# Minibinder substitutions at the surface of a Caudoviricetes glutaredoxin domain

The target was a glutaredoxin domain-containing protein from Caudoviricetes.

Target sequence: MSYLVYGKENCKFCTAAKNLLDAKGKKYTYKQIGVDTTKEELLEFCQEFGVIPRTVPQIFCDSFGEMDYIGGFEELEKAIKFDI

Starting binder sequence: SSFTLDEIADLYLEAFENLPERPGAKPQLSGEEEEIYRIVESALKEHPEEFAALLKEKLKKKKG

Predicted structure:
């Protein structure tokens, strides 16, 4: 199980998401728009899930090759708290 | 009263340029912003390849 987090520069909730994943001992990949990826690549990826990104962070979870859309920080927090 | 796909792409990219940080993925938006995103979501669902191509072209143009 591994998380994928899309974020941007100077993003408090992007940092909060990474901190939460670290605190829970979860593996993740962080992709910063403009550094590790582009807006175009983010749009194309989100499109596979019927998602139009409105905000950052945008968070996904890969469970044994099955990628699922989580949402933002609040959605991640809820998903992790119920995934004991 | 309908927007063309080209107009919808422009509206989204203008909003998306400032992709705001929020605690959740579904922020509370003004009525105008909410309407724009509803129109954008419809465009993606009904015209996924054409709409994606328009966004890609417009992003290239802004970088050139």
């Amino acid at each position: 199980m591994s998380y994928l987090v899309y974020g941007k520069e100077n993003c408090k909730f992007c940092t909060a998401a990474k901190n939460l994943l670290d605190a829970k001992g979860k593996k993740y990949t962080y992709k910063q728009i403009g550094v590790d990826t582009t807006k175009e690549e983010l749009l194309e990826f989100c499109q596979e899930f019927g998602v139009i990104p409105r905000t950052v962070p945008q968070i996904f979870c890969d469970s044994f090759g099955e990628m699922d859309y989580i949402g933002g920080f609040e959605e991640l927090e809820k998903a992790i708290k119920f995934d004991i | 009263s309908s927007f063309t796909l080209d107009e919808i792409a422009d509206l989204y990219l203008e909003a998306f340029e400032n992709l705001p940080e929020r605690p959740g993925a579904k922020p509370q938006l003004s009525g105008e912003e909410e309407e724009i995103y509803r129109i954008v979501e419809s465009a993606l669902k009904e015209h996924p390849e054409e709409f994606a191509a328009l966004l890609k072209e417009k992003l290239k143009k802004k970088k050139g």

All structures and binding outcomes described here were predicted by computation, and none was measured.

## Helices 2 and 3

The first variant combined E41P and L55S, and predicted binding decreased relative to the template, the best design so far and at this point the starting sequence. In the template, E41 in the binder's helix 2 formed a salt bridge with target R54, while L55 in helix 3 rested against target L43. The variant could not be placed on the target with confidence. Proline removes the charge and can distort a helix, and serine offers little hydrophobic surface, so either substitution could have been responsible.

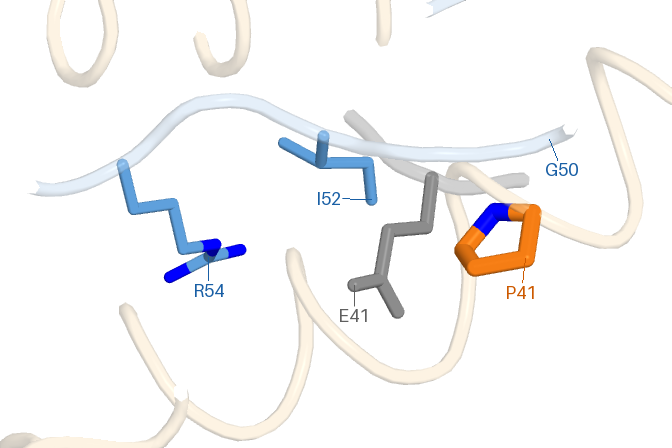
The E41P site near target G50, I52 and R54, with the old side chain in gray, the new one in orange and target residues in blue. Throughout, dashed lines are the polar contacts of just the one model drawn; a bond that most other predictions lack is treated as absent in the text.

## The loop and its flanking helices

A single change, K26R, was next made in the loop between helices 1 and 2, and predicted binding was about the same. The lysine had only grazed target E75, and the arginine made no persistent contact. Exchanging one positive side chain for another at the edge of the interface apparently mattered little, and the template was retained.

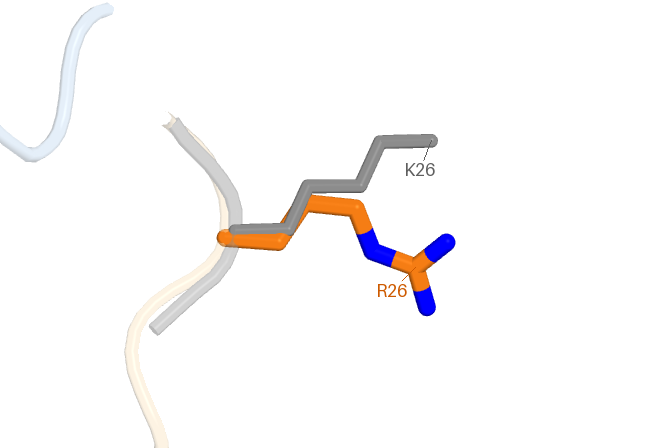
The K26R site, with no target residue near enough to be drawn.

A15K and E21D, placed together in the template, shifted predicted binding favorably. Position 15 in helix 1 had no lasting contact with the target as either alanine or lysine. In the loop, E21 had lain against target C11 and K12 and hydrogen-bonded to the backbone of target K12 and F13. D21 preserved these interactions and also packed against F13. Elsewhere, binder P20 gained contact with target T55, and binder K26 came near the like-charged target R54.

The shorter aspartate may fit more snugly against the backbone at the start of this target helix, where a negative charge is generally welcome. Its contribution was not separated from that of A15K, however, and both were carried forward in the new template.

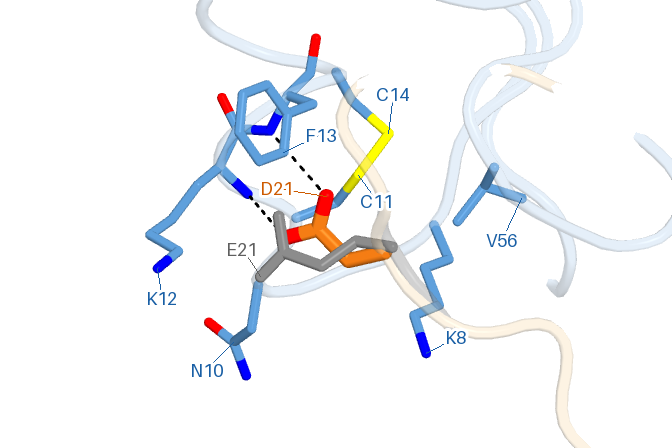
The E21D site with target K8, N10, C11, K12, F13, C14 and V56.

With this template as the baseline, K26R and V40A together raised predicted affinity. R26 remained near target R54, as the lysine had been. In helix 2, A40 touched target I52 just as the valine had, and binder L44 picked up contact with target Q47. Alanine favors a helix more than valine does, and its smaller size may have let helix 2 settle against the target. The earlier neutral result for K26R points toward V40A, although that comparison used a different template. This variant became the template.

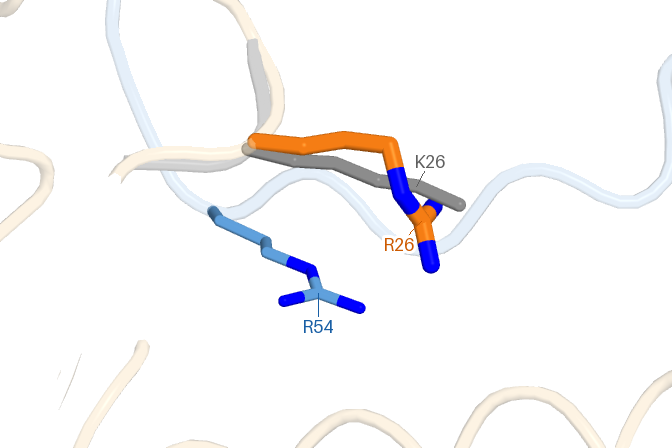
The K26R site beside target R54.

## The helical face against target L43, Q47 and I52

When L44M was introduced, predicted binding went down sharply. L44 in helix 2 had nestled against target Q47, G50 and I52, and the methionine reached Q47 and I52 but not G50. The changes extended well beyond this site. Binder F16 left target K39 and L43 for R54, and binder P20 lost target T55, while binder P27 met target R54 and binder Y37 hydrogen-bonded to the backbone of target I52. The longer, more flexible methionine may have altered how the helices sat on the target. Leucine was kept.

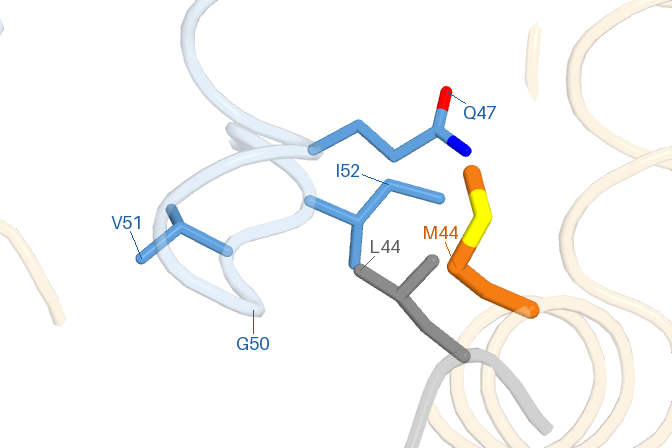
The L44M site with target Q47, G50, V51 and I52.

For E41A, the predicted change in binding was a decrease. The template's glutamate both leaned on target I52 and paired with target R54, whereas alanine lost the salt bridge and only brushed I52. Because alanine is well tolerated in helices, the result suggests that the reach and charge of E41 were useful in themselves. Their loss may also have contributed to the earlier result with proline. The substitution was not adopted.

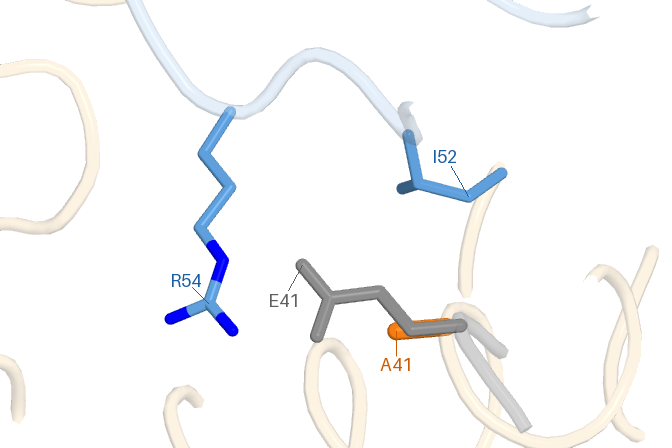
The E41A site with target I52 and R54.

The next change was L55V in helix 3, and the predicted outcome was a decline in binding. Valine retained the leucine's contact with target L43 and added one with target Q47. Binder F16, P27 and Y37 also gained contacts, with target P53, R54 and I52 respectively, while binder D21 lost its packing against target K12. These contacts do not readily explain the decline. Valine is shorter and less favorable in a helix than leucine, which may have counted against it. The template was unchanged.

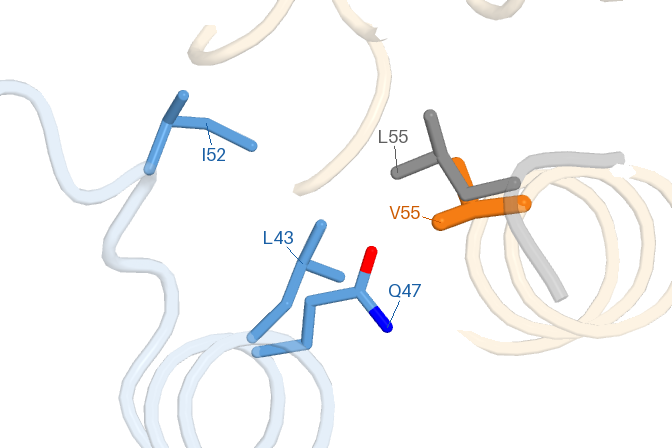
The L55V site with target L43, Q47 and I52.

## The loop along target C11 and V56

P20V, placed in the template, shifted predicted binding unfavorably. Like the proline, V20 packed against target T55 and formed a main-chain hydrogen bond with target V56. Farther away, binder Y12 lost target L43, binder Y37 gained target I52, and binder K56 formed a salt bridge with target E44. Since the local contacts survived, proline's advantage may lie in its ring, which restricts the backbone and could hold the loop ready to pair with the target. P20 stayed in the template.

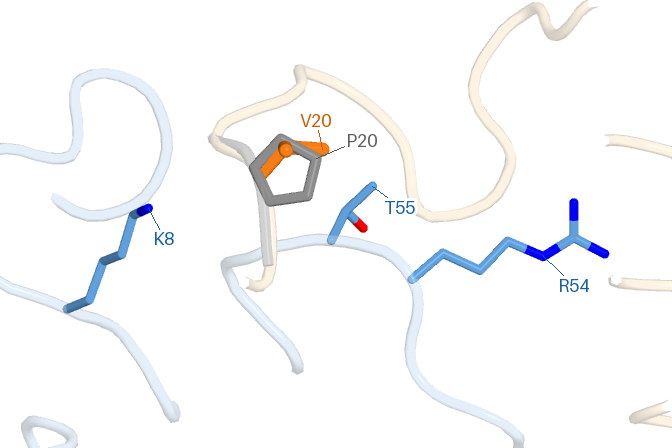
The P20V site with target K8, R54 and T55.

Against the same baseline, P20V combined with G24S lowered predicted affinity. V20 now hydrogen-bonded through its backbone to target R54 as well as V56, but no longer packed on T55. G24 had made a backbone hydrogen bond to target T55, whereas S24 instead touched target E74 and hydrogen-bonded to E75. Binder K56 again paired with target E44, but binder F16 lost target L43 and binder E34 lost its salt bridge with target R54. As P20V was already unfavorable alone, the serine's own effect remained uncertain. Neither substitution was kept.

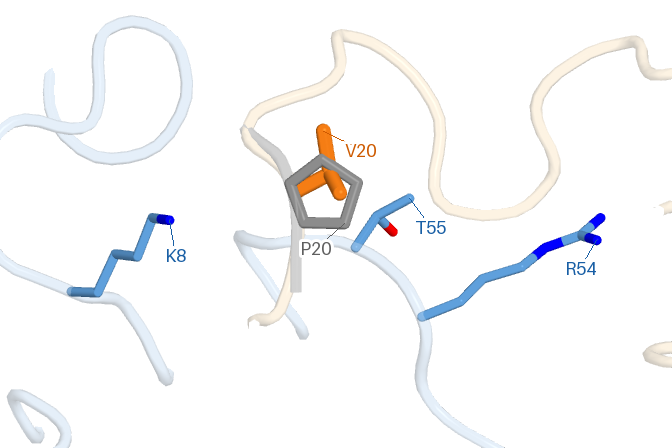
The P20V site in the variant also carrying G24S, with target K8, R54 and T55.

When D21R was made, predicted binding fell steeply. The aspartate had fitted against target C11, K12 and F13 and hydrogen-bonded to the backbone of K12 and F13. With arginine, no reliable bound arrangement emerged. A carboxylate can accept hydrogen bonds from backbone amides, whereas the arginine side chain is a donor, is much larger, and would bring positive charge near target K8 and K12. Any of these differences could have disrupted the site, and D21 was retained.

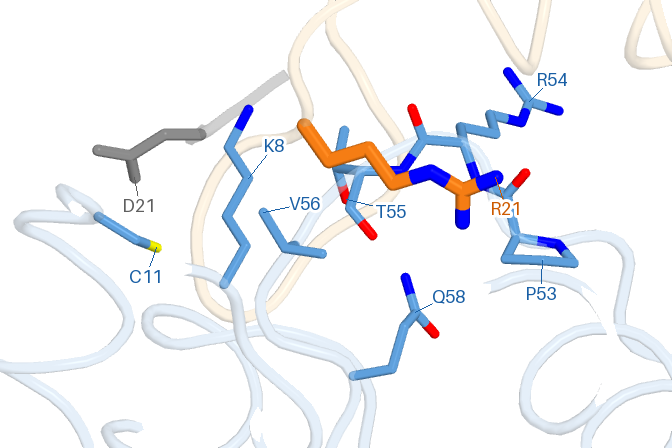
The D21R variant laid onto the template's pose, with target K8, C11, P53, R54, T55, V56 and Q58.

## Helix 2 and the adjoining loop

For P20V paired with L44M, the predicted change in binding was a decrease, though a less severe one than for L44M alone. V20 kept the proline's contacts with target T55 and V56 and added a backbone hydrogen bond to target R54. M44 touched target Q47, G50 and I52, as leucine had. Nevertheless, binder F16 again left target K39 and L43 for R54, which binder P27 and L29 also contacted, and binder G24 lost its hydrogen bond to target T55. The same shift of F16 in both methionine variants suggests that position 44 influenced the seating of helix 1. The template was left as it was.

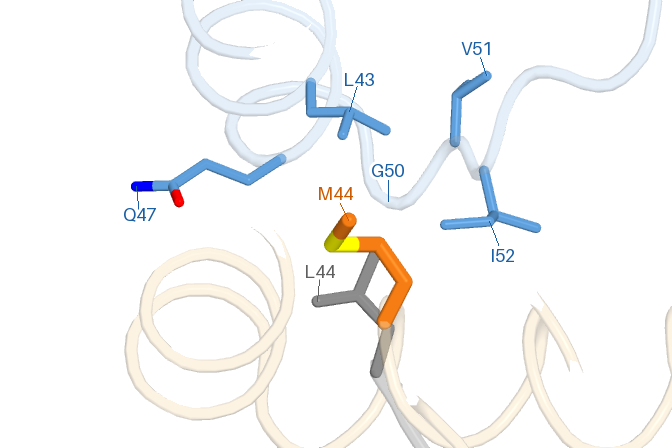
The L44M site in the variant also carrying P20V, with target L43, Q47, G50, V51 and I52.

Another change was made in helix 2, I39M, and the predicted outcome was an improvement in binding. Neither the isoleucine nor the methionine made sustained contact with the target, so the contacts offer no explanation. An indirect effect on helix stability or on the binder's internal packing is possible. This variant became the template.

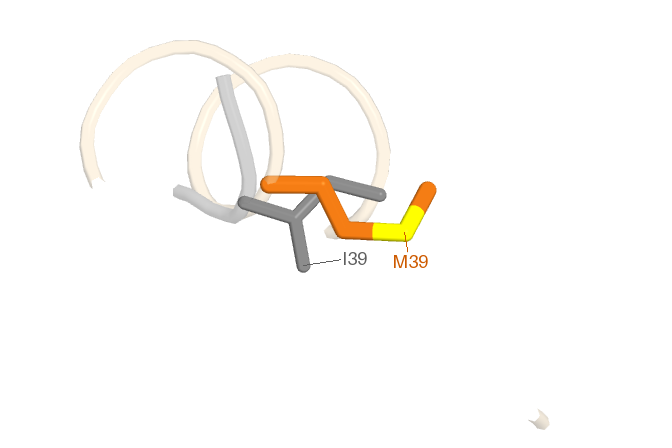
The I39M site, with no target residue within drawing range.

A25M and R38P, placed together in the new template, shifted predicted binding very unfavorably. In the loop, A25 had rested on target G71 and made a backbone hydrogen bond to target E75. M25 kept these interactions and added packing against target Y69 and E75. Position 38 in helix 2 only skimmed target R54 as either arginine or proline, but the salt bridge from binder E34 to R54 disappeared. A proline within the helix could plausibly have displaced E34, although an effect of the bulkier M25 cannot be excluded. Both substitutions were discarded.

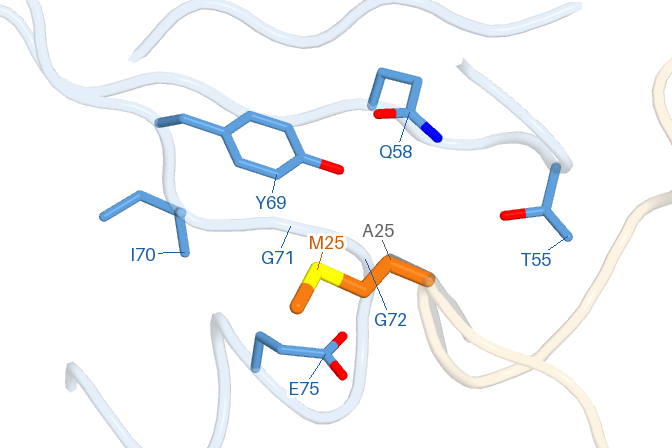
The A25M site with target T55, Q58, Y69, I70, G71, G72 and E75.

## Helix 1 and other contacts across the interface

With the template as the baseline, Y12E and E17D in helix 1 greatly lowered predicted affinity. Binder Y12 had covered target L43 and I52 and hydrogen-bonded to the backbone of target P53. E12 gave up these interactions for a salt bridge with target R54. D17 kept the backbone hydrogen bond to target K39 but lacked the salt bridge that E17 had made with it. Binder F16 moved from target K39 and L43 to R54, binder L19 gained target K39 and P53, and binder R26 was no longer close to target R54.

The new charge pair evidently did not compensate for the combined losses, which included aromatic cover of a hydrophobic patch. The two substitutions could not be assessed separately, and neither was carried forward.

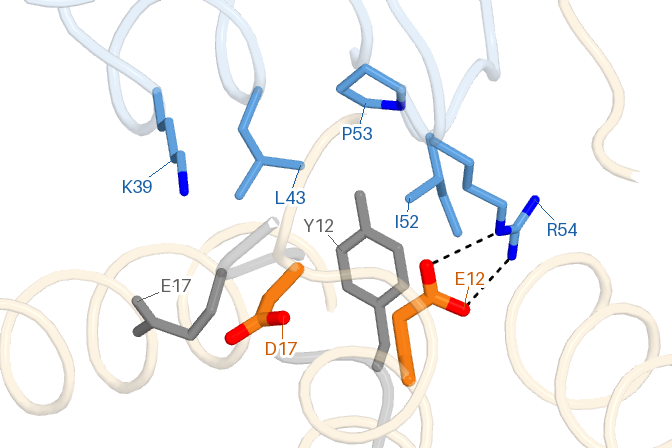
The Y12E and E17D sites with target K39, L43, I52, P53 and R54.

When Y12L and Y37E were made together, predicted binding dropped markedly, and the binder's position on the target became uncertain. Leucine preserved hydrophobic character at position 12 but lacked the ring and hydroxyl with which tyrosine had engaged target L43, I52 and P53. In helix 2, Y37 had lain against target R54, an arrangement that suits an aromatic ring beside an arginine. Glutamate offered a complementary charge but no comparable flat surface. Either loss could have mattered, and both tyrosines were retained.

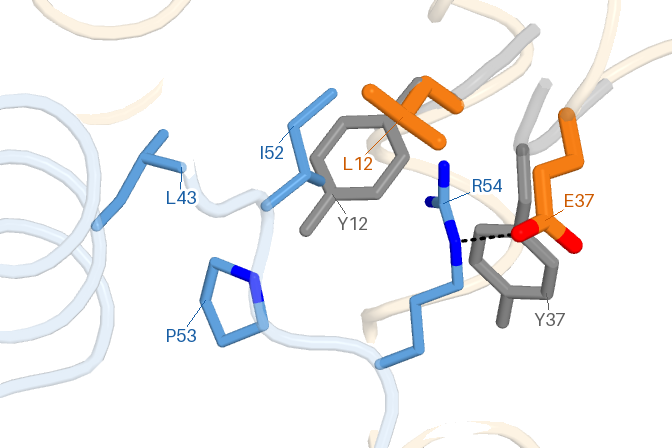
The Y12L and Y37E sites with target L43, I52, P53 and R54.

For D21I combined with L59N, the predicted change in binding was a large decrease, and no dependable bound structure was obtained. D21 had packed against target C11 and F13 and hydrogen-bonded to the backbone of target K12 and F13, bonds that an isoleucine side chain cannot make. L59 in helix 3 had rested on target E40, and asparagine is shorter and more polar. The result agrees with D21R in suggesting a need for an acceptor at position 21, though L59N may have contributed. The template was kept.

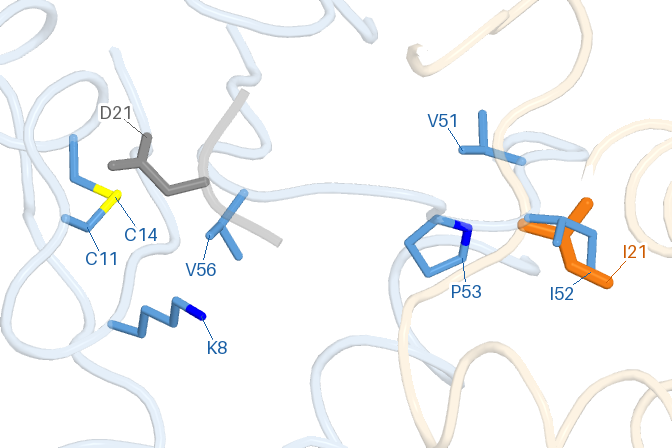
The D21I variant laid onto the template's pose, with target K8, C11, C14, V51, I52, P53 and V56.

## The interface as a whole

The best design was the variant produced by I39M, which carried A15K, E21D, K26R, I39M and V40A relative to the start. It was predicted to bind far better than the starting design, and its interface was modelled with confidence.

Final binder sequence: SSFTLDEIADLYLEKFENLPDRPGARPQLSGEEEEIYRMAESALKEHPEEFAALLKEKLKKKKG

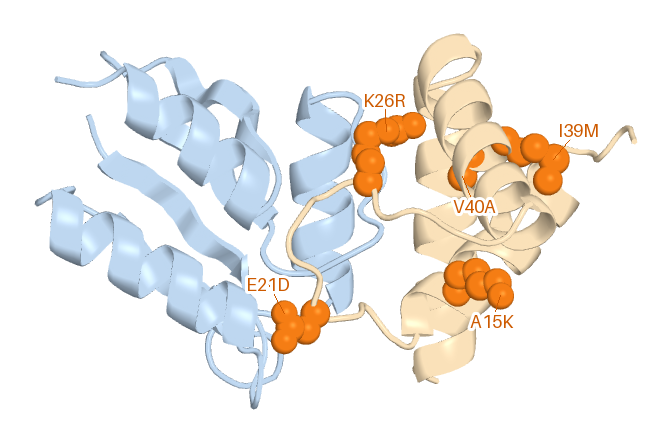
The final complex, with the target in pale blue, the binder in pale orange and the side chains that differ from the start as orange spheres.

The predictions favor a binder whose loop follows the target closely. Binder P20 and R22 paired through their backbones with target V56, and binder P23 did so with target F73 and E74, while binder L19 packed along target R54, T55 and V56. Proline was preferred to valine at position 20. Position 21 appeared best served by an acidic side chain, aspartate in the best design, directed at the backbone of target K12 and F13.

On the helices, the predictions favor aromatic Y12 and F16 over the target patch around L43 and I52, supported by leucines at binder positions 44, 55 and 59 and a small residue at 40. Target R54 was met by acidic E34 and E41 and aromatic Y37 from the binder, and target K39 by binder E17. Methionine at binder position 39 helped for reasons the contacts did not reveal.

The predictions argue against arginine at binder position 21, methionine at 44, valine at 20 or 55, and alanine at 41. On evidence from paired substitutions only, they also discourage proline within helix 2 and replacement of the interface tyrosines. Added contacts alone were a poor guide, since several variants gained them while binder F16 slipped away from target L43 and predicted binding fell.